# Editing an antibody against a Facklamia ribosomal-domain protein

A glutamate in a loop of the target sits among tyrosine, valine and glutamine side chains from the starting antibody's heavy chain. Nearby lie a loop histidine and a partly hydrophobic helix face. The target is a ribosomal protein eL8/eL30/eS12/Gadd45 domain-containing protein from Facklamia, and the binder is an antibody Fv. All structures and binding effects described here are computed, not measured.

Target: MITKQKALNMLGLAQRASFLVSGDEQVEKSIKAGKVQLIVLAHDLSQNTQDRYERFAKQHHIELDQSFSREEISQALGKSRAICGLLNQGMAEKFLSYTIGEDDQMK

Starting design: VH: EVQLVESGGGLVQPGGSLRLSCAASGFSIRISTMSWVRQAPGKGLEWVASIYPHYGETDYADSVKGRFTISADTSKNTAYLQMNSLRAEDTAVYYCARGFVQKLYFELWGQGTLVTVSS VL: DIQMTQSPSSLSASVGDRVTITCRASQDIDNLLAWYQQKPGKAPKLLIYSASNLQSGVPSRFSGSGSGTDFTLTISSLQPEDFATYYCQQSYDLPLTFGQGTKVEIK

Numbering is sequential along each chain, making that glutamate target E63. Each variant is compared with the parent, the best design so far.

## Variant 1

The heavy-chain edits are V to K at position 101 and E to S at position 107, both in CDR-H3. V101 rests against target E63, and E107 hydrogen-bonds to target Q89. In the prediction, the pair seems to hurt binding badly, so the parent stays.

No reliable bound arrangement emerges, leaving no contacts to explain the loss.

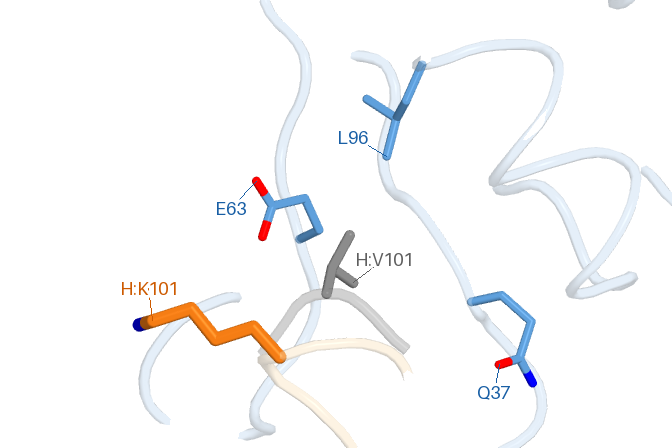
Heavy-chain V to K at position 101, with the old side chain gray, the new one orange, and target Q37, E63 and L96 blue. Only one of the repeated predictions is pictured each time, with dashes for its possible hydrogen bonds; the text goes by what most predictions agree on, which may be fewer bonds.

## Variant 2

The edit is heavy-chain V to M at position 101, where valine contacts target E63. Relative to the parent, this makes a better predicted binder, and the edit is carried forward.

Methionine keeps that contact and reaches target L38, A92, E93 and L96. Its long, flexible side chain probably fills a largely hydrophobic space between strand and helix that valine cannot span.

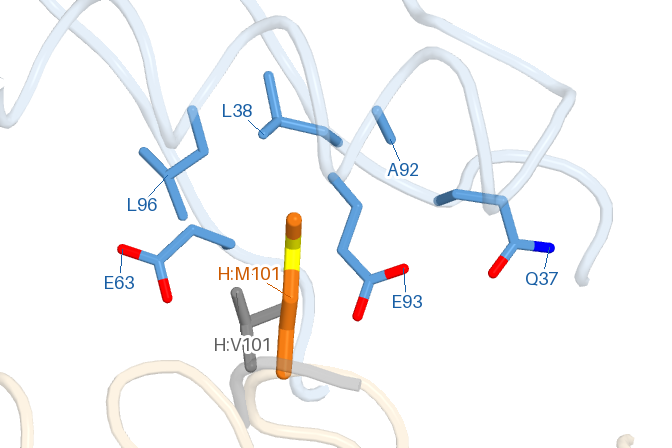
Heavy-chain V to M at position 101, with target L38, E63, A92, E93 and L96.

## Variant 3

Heavy-chain H to Y at position 54 and F to M at position 100 join light-chain S to T at position 91. H54 contacts target I100, F100 lies against target Q37, Q89, A92 and E93, and the S91 backbone hydrogen-bonds to target H61. Should the binder carry these edits, its affinity is expected to fall sharply. None is kept.

Y54 and T91 preserve their contacts, but M100 loses target Q37 and A92. Removing the broad aromatic ring is a plausible cause, though it is not tested alone.

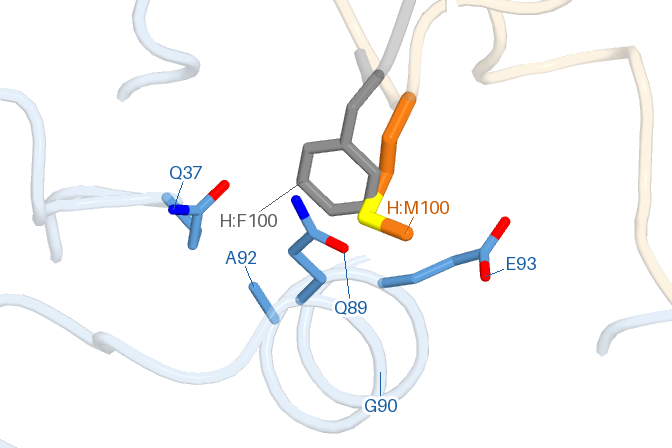
Heavy-chain F to M at position 100, with target Q37, Q89, A92 and E93.

## Variant 4

Here heavy-chain Y to R at position 55 and E to Q at position 107 are examined with light-chain D to S at position 93. Y55 packs against and hydrogen-bonds to target E63, E107 hydrogen-bonds to target Q89, and D93 has no lasting contact. Predicted binding is enhanced, and this variant becomes the parent.

R55 forms a salt bridge with target E63 and a hydrogen bond to the target L64 backbone. Q107 keeps its predecessor's bond, while S93 grazes target H61. Pairing opposite charges is the likeliest benefit, although the edits share the result.

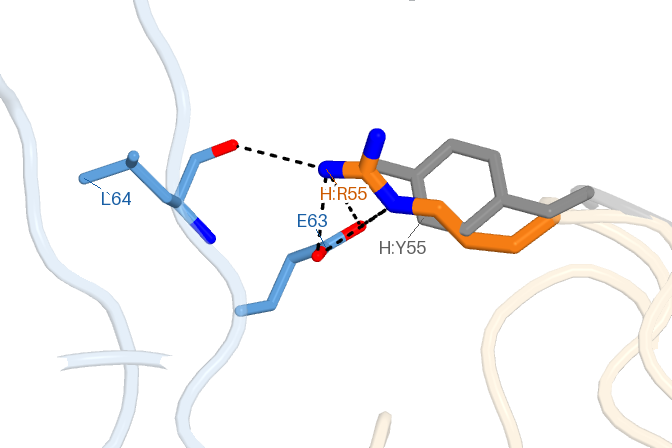
Heavy-chain Y to R at position 55, with target E63 and L64.

## Variant 5

Heavy-chain R to L at position 30 replaces a CDR-H1 arginine that contacts target I100 and forms a salt bridge with target E102. The edit seems binding-neutral in the prediction and is not kept.

Leucine simply rests against target E102. The lost salt bridge may be worth little, as often happens where water competes for the charges.

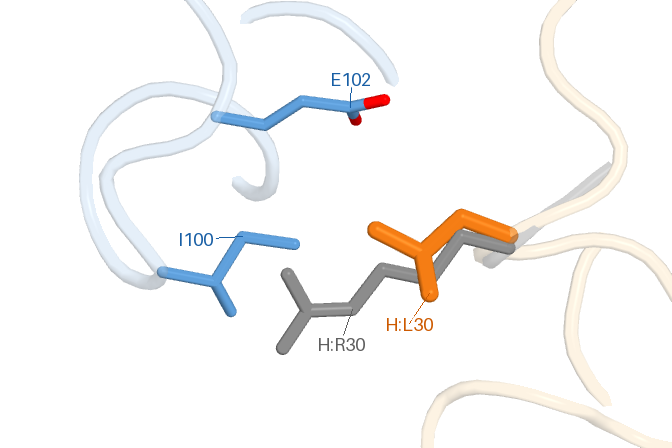
Heavy-chain R to L at position 30, with target I100 and E102.

## Variant 6

Heavy-chain R to T at position 98 and L to M at position 104 accompany light-chain S to R at position 91. R98 forms a salt bridge with target E93, while L104 and the S91 backbone meet target H61. The result is a much poorer predicted binder than the parent, which stays.

T98 loses contact, M104 remains on target H61, and R91 hydrogen-bonds to target H61 and the H60 backbone. Heavy-chain F100 also loses target Q37 and A92, so the edits may disturb CDR-H3 packing more than new bonds can repay.

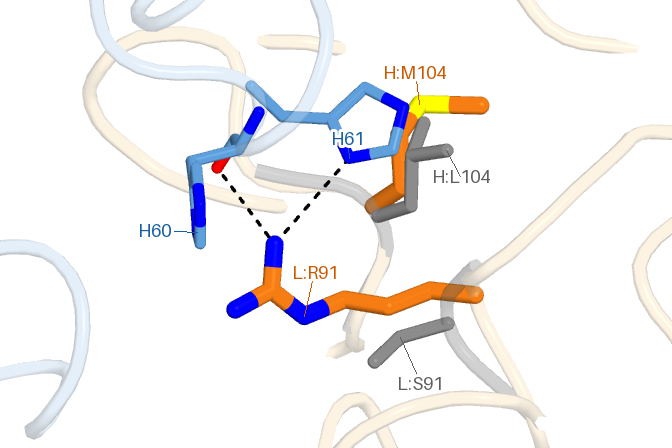
Light-chain S to R at position 91 and heavy-chain L to M at position 104, with target H60 and H61.

## Variant 7

The heavy-chain edits are F to Y at position 27 and R to Q at position 98. F27 brushes target E93 and M106, and R98 pairs with that same glutamate. With both edits, computed affinity holds about steady, and the parent is unchanged.

Q98 makes no stable contact, while Y27 settles against target E93. Either the salt bridge is dispensable or tyrosine compensates for it.

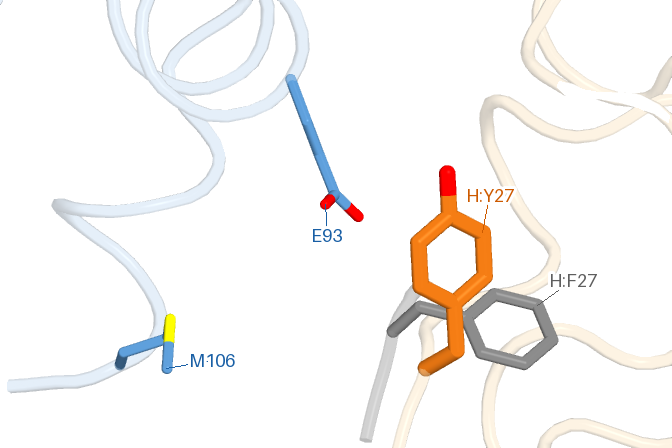
Heavy-chain F to Y at position 27, with target E93 and M106.

## Variant 8

Here heavy-chain Q to I at position 107 is examined with light-chain Y to F at position 49 and N to Q at position 53. Q107 hydrogen-bonds to target Q89, framework Y49 skims target G34, and N53 hydrogen-bonds to target K35 and the A33 backbone. Modelled binding is diminished, and the edits are dropped.

I107 cannot hydrogen-bond through its side chain, and F49 changes little. Q53 keeps the backbone bond but only leans on target K35. The lost polar contacts may account for the decline.

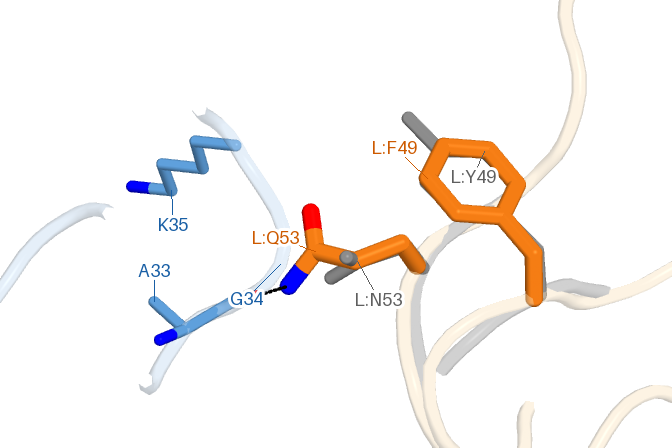
Light-chain N to Q at position 53 and Y to F at position 49, with target A33, G34 and K35.

## Variant 9

Heavy-chain Q to A at position 102 comes with light-chain S to T at position 91. Q102 contacts target H61 and hydrogen-bonds to target E63, and the S91 backbone bonds to target H61. The pair seems to help predicted binding, and both edits are carried forward.

A102 only grazes target H61, I62 and E63, and T91 keeps the backbone bond. However, heavy-chain Y52 and H54 now pack against target E63, and heavy-chain M101 regains target L38. A smaller residue may let its neighbours settle closer, though threonine could also contribute.

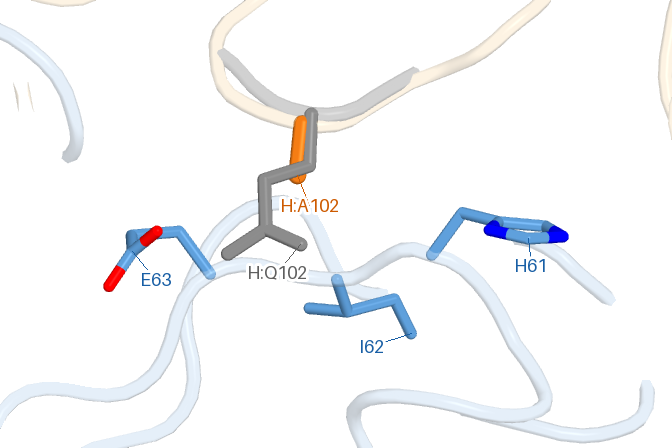
Heavy-chain Q to A at position 102, with target H61, I62 and E63.

## Variant 10

Heavy-chain R to H at position 30 joins light-chain N to Y at position 31 and L to M at position 32. R30 contacts target I100, N31 hydrogen-bonds to the target K32 backbone, and L32 brushes target Q59. Relative to the parent, this is a roughly equivalent predicted binder, and it is set aside.

H30 reaches target K107, Y31 engages target I31, K32 and H60, and M32 also meets target H60. These added contacts do not explain the flat outcome.

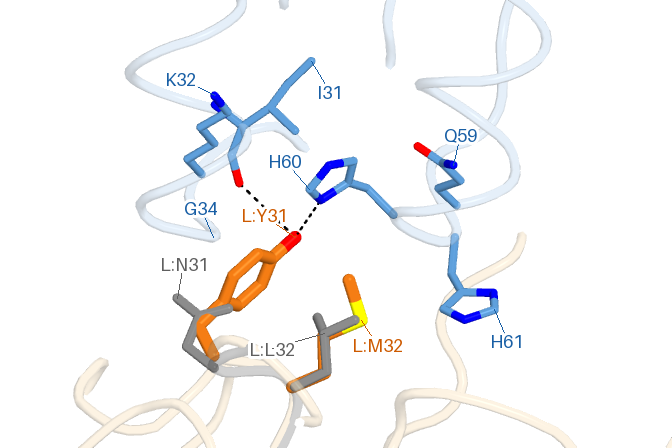
Light-chain N to Y at position 31 and L to M at position 32, with target I31, K32, Q59 and H60.

## Variant 11

The heavy-chain edits are S to K at position 28, Y to K at position 52 and A to N at position 102. S28 hydrogen-bonds to target E102, Y52 packs against and bonds to target E63, and A102 skims target H61 through E63. Should the binder carry them, its predicted affinity will drop steeply. The parent stays.

N102 gains a hydrogen bond to target E63, but K52 loses contact and K28 makes only glancing ones. Heavy-chain R55 also loses its bond to target L64. Positive charge near glutamates apparently cannot substitute for fit.

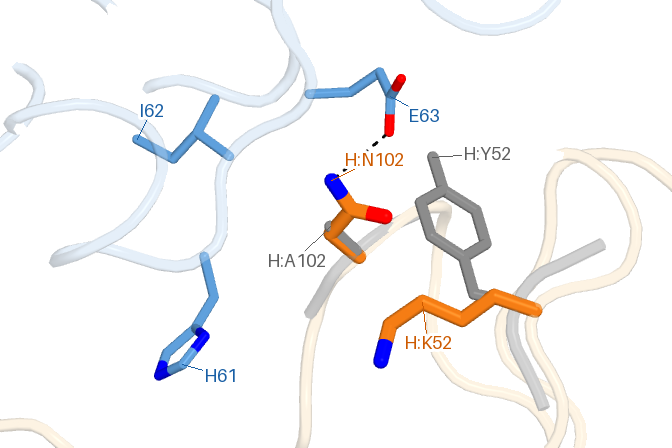
Heavy-chain A to N at position 102 and Y to K at position 52, with target H61, I62 and E63.

## Variant 12

Here heavy-chain S to N at position 28 is examined, replacing the serine that hydrogen-bonds to target E102. Predicted binding is essentially unaffected, and serine stays.

Asparagine merely brushes target E93 and E102, suggesting that the hydrogen bond contributes little.

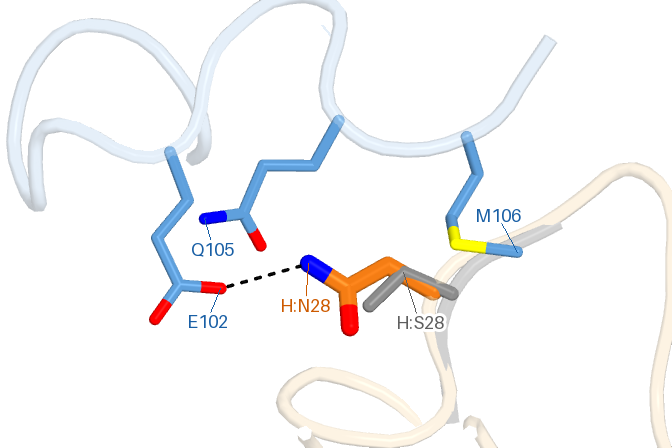
Heavy-chain S to N at position 28, with target E102, Q105 and M106.

## Variant 13

Heavy-chain M to L at position 101 comes with light-chain N to W at position 53. M101 contacts target L38, E63, A92, E93 and L96, and N53 hydrogen-bonds to target A33 and K35. The pair seems to hurt modelled binding severely and is discarded.

L101 misses target A92 and E93, while W53 trades the bond to target K35 for packing. Branched leucine may fit less well than methionine, or tryptophan may be too bulky.

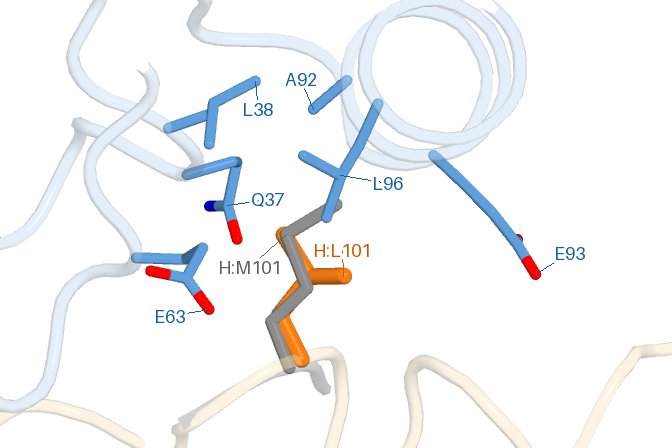
Heavy-chain M to L at position 101, with target L38, E63, A92, E93 and L96.

## Variant 14

Heavy-chain F to G at position 27 and A to G at position 102 join light-chain T to V at position 91. F27 grazes target E93, A102 skims target H61 through E63, and the T91 backbone bonds to target H61. These edits make a poorer predicted binder than the parent, which is retained.

V91 adds packing against target H61, but the glycines offer almost no contact. Heavy-chain R98 loses its salt bridge, and light-chain Y92 its backbone bond. Glycine's flexibility may loosen the loops.

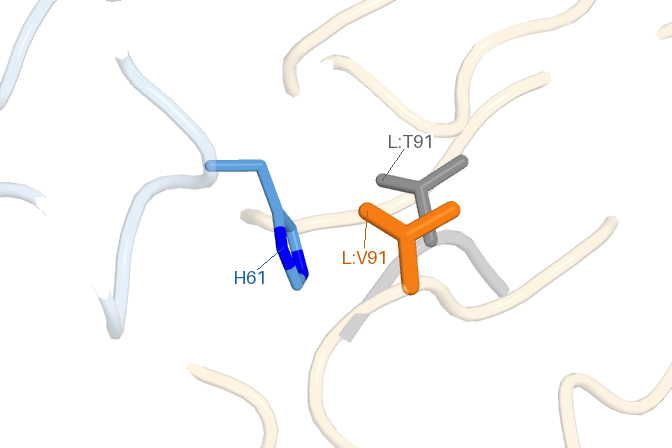
Light-chain T to V at position 91, with target H61.

## Variant 15

The light-chain edits are Y to F at position 92 and S to A at position 93. The Y92 backbone hydrogen-bonds to target H61, which S93 lightly touches. With both edits, affinity is expected to stay about level, and the parent stands.

Both contacts persist, suggesting that neither hydroxyl is needed.

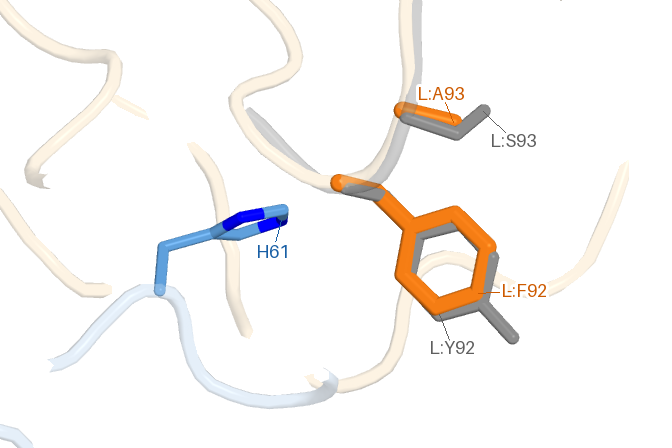
Light-chain Y to F at position 92 and S to A at position 93, with target H61.

## What the target wants

The best design is variant 9, predicted to bind far better than the start. It carries heavy-chain R55, M101, A102 and Q107, and light-chain T91 and S93.

Final design: VH: EVQLVESGGGLVQPGGSLRLSCAASGFSIRISTMSWVRQAPGKGLEWVASIYPHRGETDYADSVKGRFTISADTSKNTAYLQMNSLRAEDTAVYYCARGFMAKLYFQLWGQGTLVTVSS VL: DIQMTQSPSSLSASVGDRVTITCRASQDIDNLLAWYQQKPGKAPKLLIYSASNLQSGVPSRFSGSGSGTDFTLTISSLQPEDFATYYCQQTYSLPLTFGQGTKVEIK

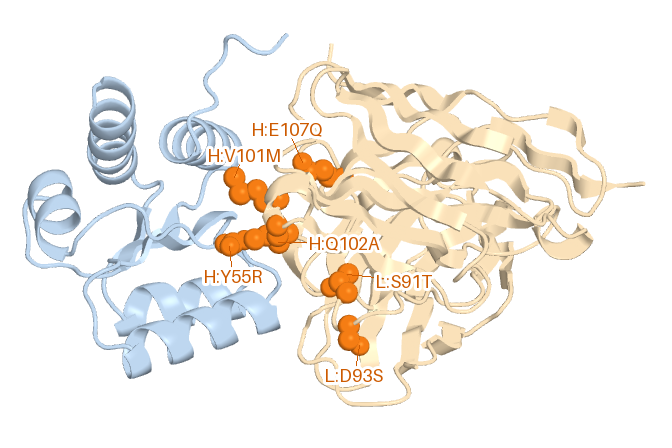
The final complex, with the target pale blue, the binder pale orange and the changed side chains as orange spheres.

The predictions favor a hydrophobic CDR-H3 against target A92 and its neighbours: an aromatic ring at heavy-chain 100 and a long, unbranched methionine at 101, the only gain traced to a single edit. Around target E63, they favor heavy-chain tyrosine at 52, arginine at 55 and a small alanine at 102. They also favor amides at heavy-chain 107 and light-chain 53 for target Q89 and K35, and light-chain backbone bonds from 91 and 92 to target H61.

Heavy-chain 28 and 30 and light-chain 31, 32, 92 and 93 tolerate some change without predicted gain. Judging from combined edits, the predictions disfavor lysine at heavy-chain 52 or 101, glycine at heavy-chain 27 and 102, bulky residues at light-chain 53 or 91, and changes that pull heavy-chain 100 or 101 away from the target helix.